The antibody covers a patch near the C-terminus of the PTS ascorbate transporter subunit IIB from Aerococcus christensenii, where helix ends, strands and loops mix charged side chains with a few aliphatic ones.

Target: MLKIVAACGNGMGSSLMVKLKIESVCQEMGIDAHIDHMSIGDAKNVYRNYDIIICSQALLHNFSQLENIKVIGLRNLLSTEEIKEKFIENDIK

Starting Fv: VH: EVQLQESGPSLVKPSQTLSLTCSVTGDSIRRGEWNWIRKFPGNKLEYMGYISYNGETSYNPSLESRISITRDTSKNQYYLQLNSVTTEDTATYFCARLARLSRDGYWGQGTTLTVSS VL: QAVVTQESALTTSPGETVTLTCRSSTGAVTDNFYTNWVQEKPDHLFTGLIGGKNRRLPGVPARFSGSLIGDKAALTITGAQTEDEAIYFCALLYSKRWVFGGGTKLTVL

Co-folded model of the target and the binder:
């Protein structure tokens, strides 16, 4: 089971919506995954528990020094089409 | 069905550069990570490095001064170059996918390369 | 530098359950490690068996399973068959590179 975290810069509920979109894409693509959401700071502290970090493309560099983790940046965090495209590109199956 | 096939010379002289090609069919090298692995006489495997879908590379530190992995996405091929070879580089060379985020674990048939004067 | 250690040889019989292990020199193999188990048969025929976090790869017989046992990664063959006679390698992912073990020669008699 893949472990995915949606990391957002603001904690005003947007990360939950991103989590729900990622869950929807995983269900559609048949990917067995567990999805969490949290702040960027929290994600950096616990990233070793995860396979994939998903965040805004503008915030990607916050994770540039992390090892053994795939970091995916999205232009539109709520776009299922963009999430699918990034999953295909990064060979997430 | 995905297939990986190694090609290149079977004999290289010491101090020369080894150059190998991996031809990929049934999948696109524009996604995932694409590896080179070699097997020495005596059955020891050594991971050499990869090239990723965006052209990013990672090399085994023991080879970093001599190794280069490149690709041509229009031909769906990726390449291994190893400079300044010695007889200790005699091995069977494999291109491969190793499963991590996907369940793709595909190996080529291997190509044996001998370094000899 | 990380070293991955496997049994050099194991012998089993058809129908028996056999377990091969894969140890990291850096400490326990935890559930945060990515692993690969591959089978080598004559003429350099490599087949991926288990990958990622102990996921069976497509087309691999159900008798092959990956797990963590104690502080090691493990490959279990439940009901070994004569065609399972081969060399089995494990690999662990360290900092964007894989490190292979020395391989286990499995004999099935």
């Amino acid at each position: 089971m893949l472990k995915i975290v949606a990391a957002c810069g603001n904690g005003m509920g947007s990360s939950l919506m991103v989590k729900l979109k990622i869950e929807s894409v995983c269900q559609e693509m048949g990917i067995d995954a567990h999805i969490d959401h949290m702040s960027i700071g929290d994600a950096k502290n616990v990233y070793r528990n995860y396979d994939i970090i998903i965040c805004s493309q503008a915030l990607l560099h916050n994770f540039s020094q992390l090892e053994n983790i795939k970091v995916i940046g999205l232009r539109n965090l709520l776009s299922t089409e963009e999430i699918k495209e990034k999953f295909i590109e990064n060979d997430i199956k | 069905e995905v297939q990986l096939q190694e090609s290149g010379p079977s004999l290289v002289k010491p101090s020369q550069t080894l150059s190998l090609t991996c031809s990929v069919t049934g999948d696109s090298i524009r996604r995932g990570e694409w590896n080179w692995i070699r097997k020495f006489p005596g059955n020891k495997l050594e991971y050499m490095g990869y090239i990723s879908y965006n052209g990013e590379t990672s090399y085994n530190p023991s080879l970093e001064s001599r190794i280069s992995i490149t690709r041509d996405t229009s031909k769906n091929q990726y390449y291994l170059q190893l400079n300044s070879v010695t007889t200790e580089d005699t091995a069977t060379y494999f291109c491969a996918r190793l499963a991590r985020l996907s369940r793709d674990g595909y190996w080529g048939q291997g190509t044996t390369l001998t370094v000899s004067s | 530098q990380a070293v991955v250690t496997q049994e050099s040889a194991l012998t089993t019989s058809p129908g028996e359950t056999v377990t091969l292990t894969c140890r990291s020199s850096t400490g326990a193999v935890t559930d945060n490690f990515y692993t690969n188990w591959v089978q080598e048969k004559p003429d350099h025929l490599f087949t991926g068996l288990i990958g990622g976090k102990n996921r069976r790869l497509p087309g691999v017989p159900a008798r092959f399973s990956g797990s963590l046992i104690g502080d090691k990664a493990a490959l279990t063959i439940t009901g070994a068959q004569t065609e399972d006679e081969a060399i089995y390698f494990c690999a662990l992912l360290y900092s964007k590179r894989w490190v292979f073990g020395g391989g286990t020669k499995l004999t099935v008699l």

Heavy- and light-chain residues carry the prefixes H: and L:, target residues carry none, and numbering is sequential along each chain. All structures and outcomes here come from prediction, with nothing measured at the bench. The baseline is the best design so far, initially the starting Fv.

The first design pairs H:p.Arg30Phe with L:p.Asp31Glu. H:Arg30 only grazes Glu89, and L:Asp31 has no stable contact. Predicted binding is improved, and this becomes the baseline. Neither replacement adds a contact, but the neighbouring H:Arg31 gains a salt bridge to Asp91, so the benefit may be indirect.

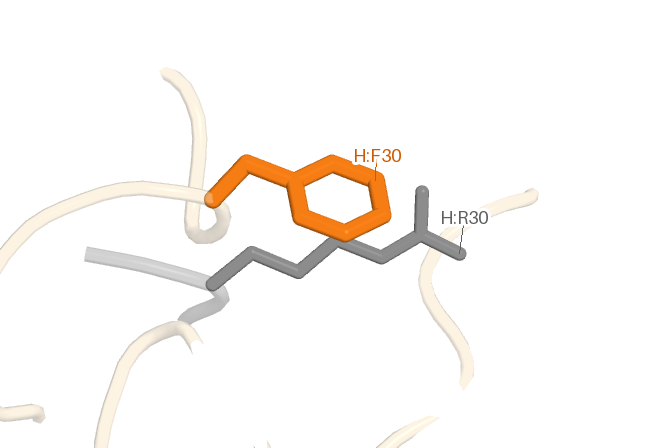
H:p.Arg30Phe, with no target residue near enough to draw; close-ups show old side chains in gray, new ones in orange and target residues in blue. In every panel, a dashed line is a polar contact in that particular model; the discussion ignores those that don't recur across predictions.

In CDR-H3 come H:p.Ala99Ile and H:p.Ser102Ala. H:Ala99 makes no lasting contact, whereas H:Ser102 hydrogen-bonds to Asp91 and lies against it and Lys93. The design ranks worse and is dropped. It has no reliable placement on the target; the missing hydroxyl or the added bulk at H:99 could be responsible.

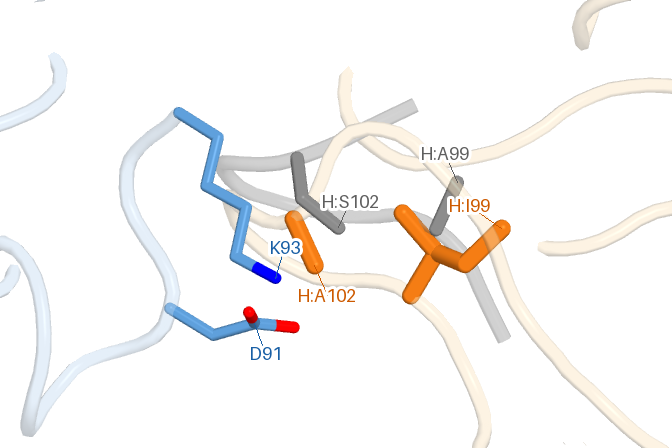
H:p.Ser102Ala and H:p.Ala99Ile, with Asp91 and Lys93.

The next design combines H:p.Leu101Val, L:p.Glu31Asp, L:p.Asn32Gly and L:p.Ser95Asn. H:Leu101 rests on Ile52, Lys70 and Ile92. L:Glu31 is free, L:Asn32 brushes Arg48 and Asn68, and L:Ser95 brushes Asn68. The modelled interface improves, and all these edits are kept. H:Val101 retains the leucine's partners and adds Asp51, while the edited light-chain residues touch only lightly. L:Tyr34 gains backbone-mediated hydrogen bonds to Asp51 and Asn68, although H:Ser102 loses its bonds to Asp91. Smaller side chains may let the loops settle closer, but no edit can be credited alone.

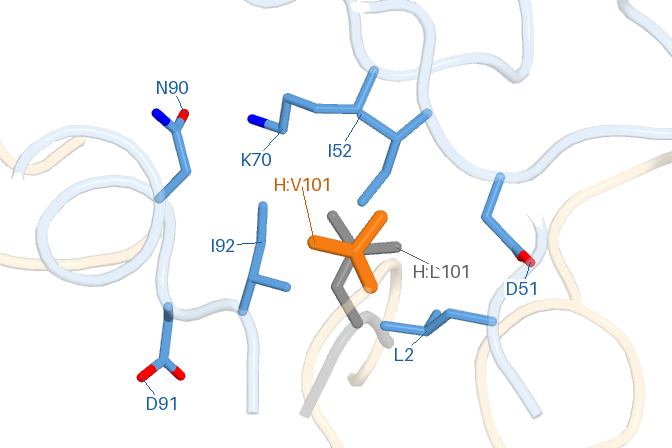
H:p.Leu101Val, with Asp51, Ile52, Lys70 and Ile92 among the surrounding residues.

On the light chain, L:p.Asp31Gln, L:p.Phe33Tyr, L:p.Tyr34His and L:p.Arg55Thr go in together. L:Asp31 skims Arg48 and L:Phe33 skims Asn68. L:Tyr34 hydrogen-bonds to the backbone of Asp51 and Lys70, bonds to Asn68 through its own backbone, and leans on Asn68 and Ile69. L:Arg55 contacts Leu2 and forms a salt bridge with Asp51. Predicted binding is sharply reduced, so the baseline stands. No trustworthy complex emerges, plausibly because histidine lacks tyrosine's reach and threonine cannot pair with the aspartate.

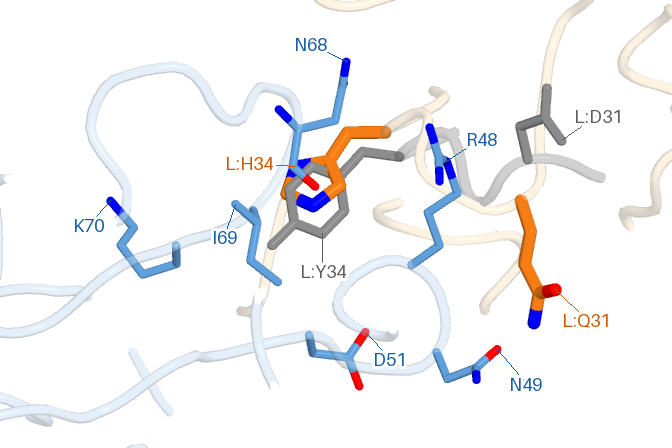
L:p.Tyr34His and L:p.Asp31Gln, near Arg48, Asp51, Asn68, Ile69 and Lys70.

H:p.Asp104Thr is then tried with L:p.Leu93Trp. H:Asp104 forms a salt bridge with Lys93 but sits close to the similarly charged Asp91, and L:Leu93 bonds to Asn68 through its backbone. This design ranks better and takes over as the baseline. H:Thr104 gives up the salt bridge and hydrogen-bonds to Asp91, while L:Trp93 keeps the backbone bond and adds packing against Asn68. Relief of repulsion and the broader ring may each contribute.

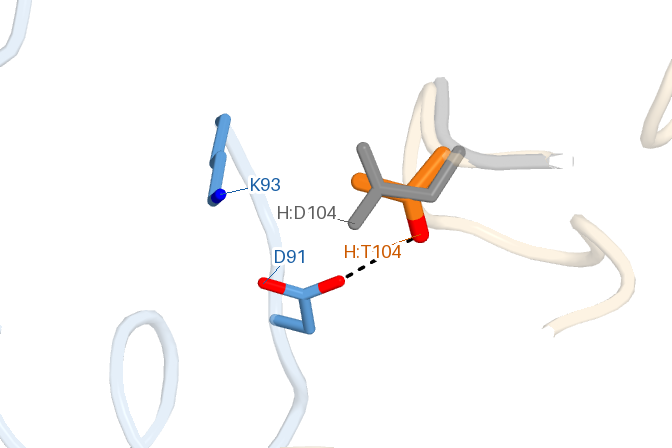
H:p.Asp104Thr, with Asp91 and Lys93.

Next are H:p.Arg31Trp, H:p.Arg97Lys, L:p.Tyr94Leu and L:p.Asn95Arg. H:Arg31 lies on Ile88 near the positive Lys93, H:Arg97 pairs with Asp91, L:Tyr94 has no stable partner, and L:Asn95 just reaches Glu67. The modelled interface deteriorates, and the edits are discarded. H:Trp31 covers Ile88 and Glu89, but the adjacent H:Gly32 loses its main-chain hydrogen bond to Glu89. H:Lys97 keeps the salt bridge while coming near Lys93, and neither new light-chain residue engages. The lost bond and the new repulsion probably outweigh the gains, which include a backbone bond between L:Lys53 and Asp51.

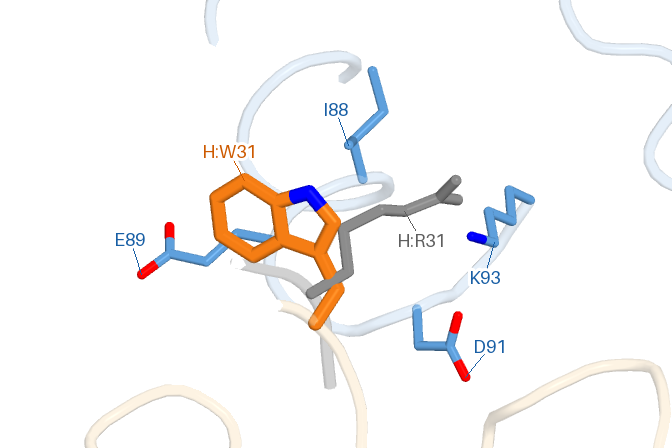
H:p.Arg31Trp, with Ile88, Glu89, Asp91 and Lys93.

L:p.Asp31Ala and L:p.Gly32Ser alter CDR-L1, where both old residues graze Arg48 and the glycine also grazes Asn68. The design ranks far worse and is set aside. Its docking is uncertain, which such faint contacts do not explain. Loop shape or the lost negative charge may matter, though asparagine was accommodated at L:32 earlier.

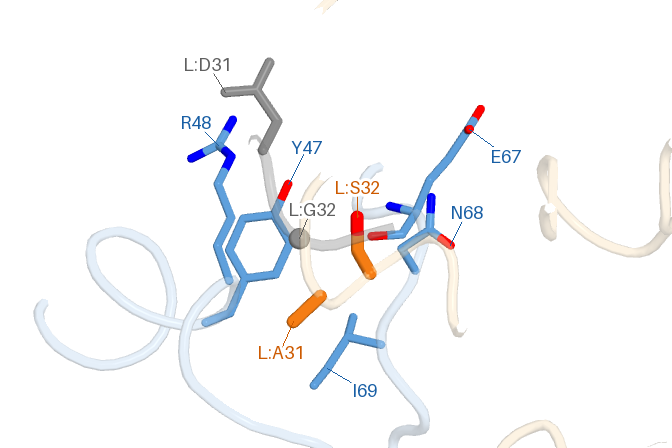
L:p.Gly32Ser and L:p.Asp31Ala overlaid on the baseline's pose, near Arg48, Glu67 and Asn68.

Just upstream, L:p.Val29Ala and L:p.Thr30Ala trim residues with no persistent target contact. Predicted binding is improved, and both are carried forward. The alanines also stay clear of the target, but H:Glu33 gains a salt bridge to Lys70, H:Arg103 meets Lys93, and L:Arg55 trades its Asp51 salt bridge for a bond to the Lys93 backbone. That suggests a small reseating of the whole Fv.

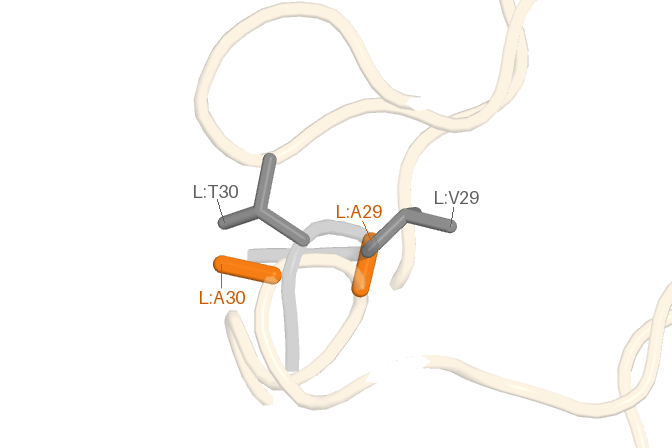
L:p.Thr30Ala and L:p.Val29Ala, with no target residue within drawing distance.

H:p.Ser102His accompanies L:p.Tyr34Thr. The serine now simply rests against Asp91, and the tyrosine still links Asp51 with Asn68, Ile69 and Lys70. The modelled interface deteriorates badly, leaving the baseline in place. No dependable binding mode is found. Threonine is probably too short to span the tyrosine's site, and histidine may crowd Asp91.

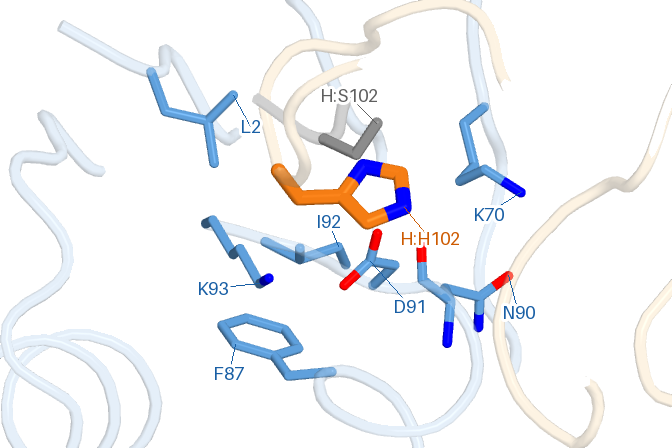
H:p.Ser102His overlaid on the baseline's pose, near Asp91, Ile92 and Lys93.

Another design carries H:p.Ser102Asn, L:p.Tyr34Gln, L:p.Lys53Asp and L:p.Asn95Tyr. H:Ser102 and L:Tyr34 have the same partners as before. L:Lys53 lies along Tyr50 and hydrogen-bonds to the backbone of Arg48, Tyr50 and Asn68, while the L:Asn95 backbone bonds to Glu67. Predicted binding is greatly reduced, and nothing is kept. The complex is unresolved, but an aspartate should suit backbone carbonyls much less than lysine's ammonium group does, and glutamine offers no ring for packing.

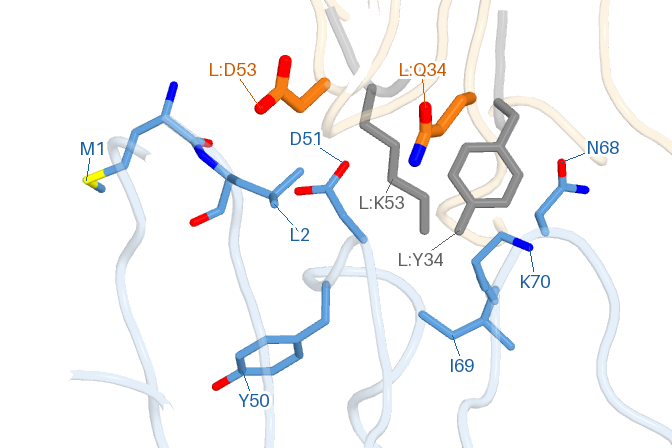
L:p.Tyr34Gln and L:p.Lys53Asp overlaid on the baseline's pose, near Tyr50, Asp51, Asn68, Ile69 and Lys70.

Back in CDR-H3, H:p.Arg100Gln joins H:p.Val101Ile. The arginine sits near the like charge of Lys70, and the valine nestles among Asp51, Ile52, Lys70 and Ile92. This ranks worse and is not adopted. H:Gln100 makes no stable contact, and H:Ile101 keeps the valine's partners. However, H:Arg103 and L:Arg55 both release Lys93, the latter returning to Asp51. The longer side chain may shift the loop enough to cost more than removing the repulsion saves.

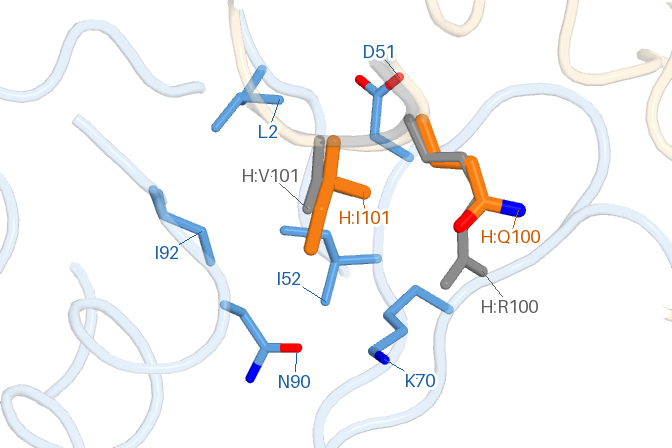
H:p.Val101Ile and H:p.Arg100Gln, near Asp51, Ile52, Lys70 and Ile92.

L:p.Tyr34Lys and L:p.Tyr94Thr replace the tyrosine that links Asp51 to the Asn68 loop and another that only skims Glu67. Predicted binding is strongly reduced, and the baseline is retained. The Fv has no well-defined position. L:34 is the likelier cause, since a flexible lysine would reproduce neither the ring's packing nor the placement of its hydroxyl.

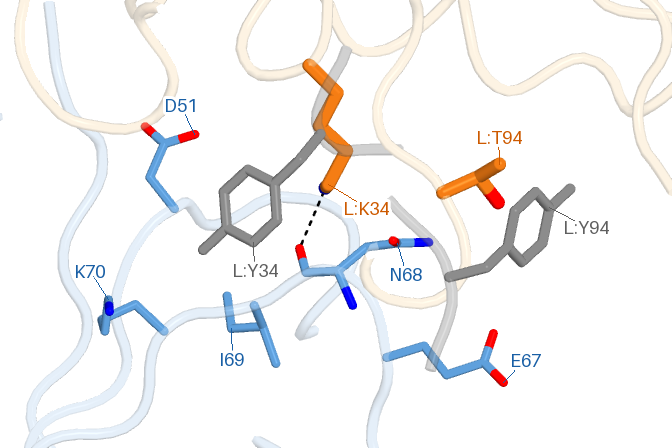
L:p.Tyr34Lys and L:p.Tyr94Thr, near Asp51, Glu67, Asn68, Ile69 and Lys70.

With H:p.Arg31Val and H:p.Val101Tyr, the edits fall on an arginine touching Ile88 and Asp91 and on the valine seated at Ile52 and Ile92. The design ranks much worse and is dropped. H:Val31 reaches only Asp91, and H:Tyr101 keeps Ile52 and Lys70 but loses Asp51 and Ile92. H:Asp27 gains a salt bridge to Lys93, but H:Arg103 and L:Arg55 leave that residue, and H:Glu33 parts from Lys70. The ring is probably too large to seat as valine does.

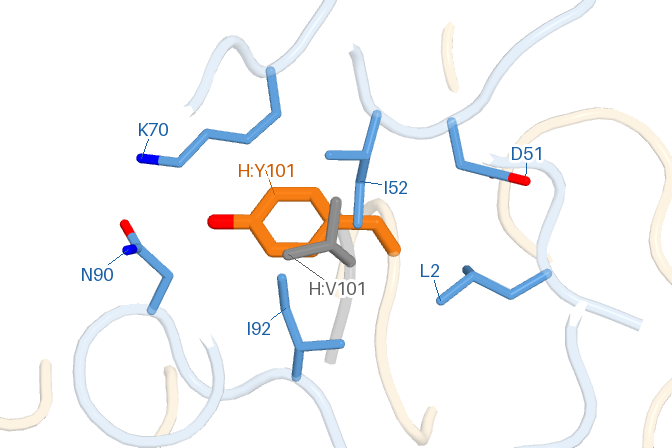
H:p.Val101Tyr, near Asp51, Ile52, Lys70 and Ile92.

L:p.Gly32Ala, L:p.Phe33Tyr, L:p.Tyr34Lys and L:p.Tyr94Trp are tested together. L:Gly32 brushes Arg48 and Asn68, L:Phe33 lies on Asn68, L:Tyr34 holds its hydrogen-bond network, and L:Tyr94 grazes Glu67. The modelled interface deteriorates severely, so the baseline stays. There is no credible pose, as with every replacement of L:Tyr34, which implicates that residue although it is never edited alone.

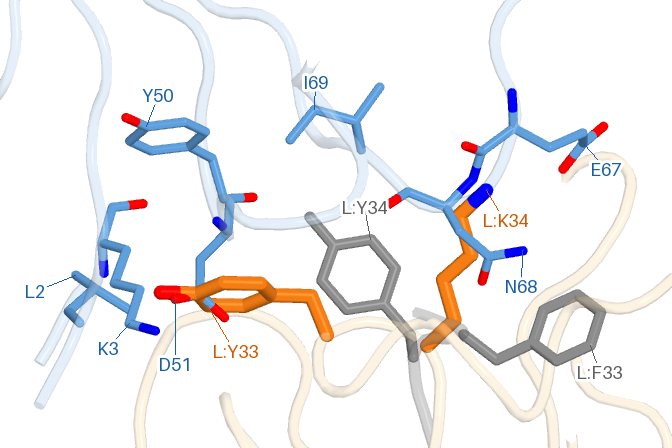
L:p.Phe33Tyr and L:p.Tyr34Lys overlaid on the baseline's pose, near Asp51, Glu67, Asn68 and Ile69.

H:p.Tyr53Arg, H:p.Arg97Gly, L:p.Gly32Ser and L:p.Phe33Lys span both chains. H:Tyr53 hydrogen-bonds to Glu89 and covers it and Asn90, H:Arg97 pairs with Asp91, and the light-chain residues sit by Asn68. The design ranks far worse and is discarded. Its placement is unreliable, possibly because a salt bridge and aromatic packing on both chains disappear at once.

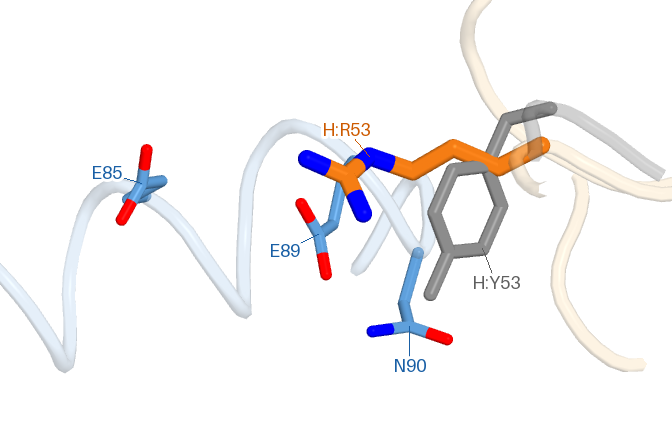
H:p.Tyr53Arg overlaid on the baseline's pose, with Glu85, Glu89 and Asn90.

The best design overall is the baseline established by the CDR-L1 alanines, with a confidently modelled interface and predicted binding far better than at the start. It carries H:p.Arg30Phe, H:p.Leu101Val, H:p.Asp104Thr, L:p.Val29Ala, L:p.Thr30Ala, L:p.Asn32Gly, L:p.Leu93Trp and L:p.Ser95Asn.

Final Fv: VH: EVQLQESGPSLVKPSQTLSLTCSVTGDSIFRGEWNWIRKFPGNKLEYMGYISYNGETSYNPSLESRISITRDTSKNQYYLQLNSVTTEDTATYFCARLARVSRTGYWGQGTTLTVSS VL: QAVVTQESALTTSPGETVTLTCRSSTGAAADGFYTNWVQEKPDHLFTGLIGGKNRRLPGVPARFSGSLIGDKAALTITGAQTEDEAIYFCALWYNKRWVFGGGTKLTVL

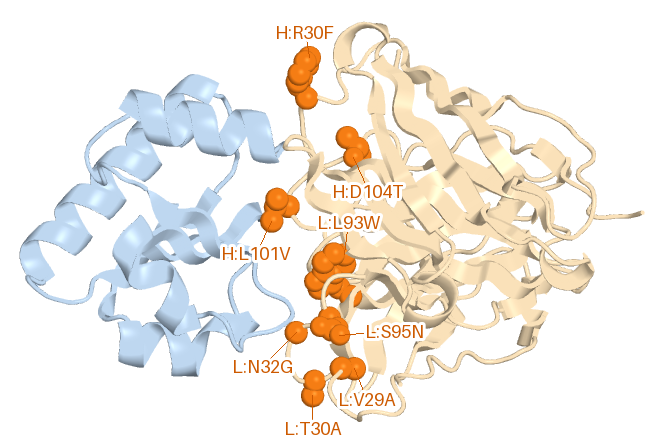
The whole final complex, with the target pale blue, the binder pale orange and side chains that differ from the start as orange spheres.

For this target, the predictions favor a compact aliphatic residue at H:101, preferably valine, against Ile52 and Ile92. They favor tyrosine at L:34 and lysine at L:53 to engage the exposed backbone around Asp51 and Asn68, with aromatic rings at L:33 and L:93 covering Asn68. On the heavy chain, the preferred arrangement has arginine at H:97 opposite Asp91, glutamate at H:33 opposite Lys70, arginine at H:31 on Ile88, tyrosine at H:53 over Glu89 and Asn90, serine at H:102 and a neutral residue at H:104. Small residues suit L:29, L:30 and L:32, apparently indirectly. The predictions argue against replacing L:Tyr34, enlarging H:Val101 or putting an acid at L:53, although each preference rests on grouped edits or modelled contacts rather than an isolated substitution.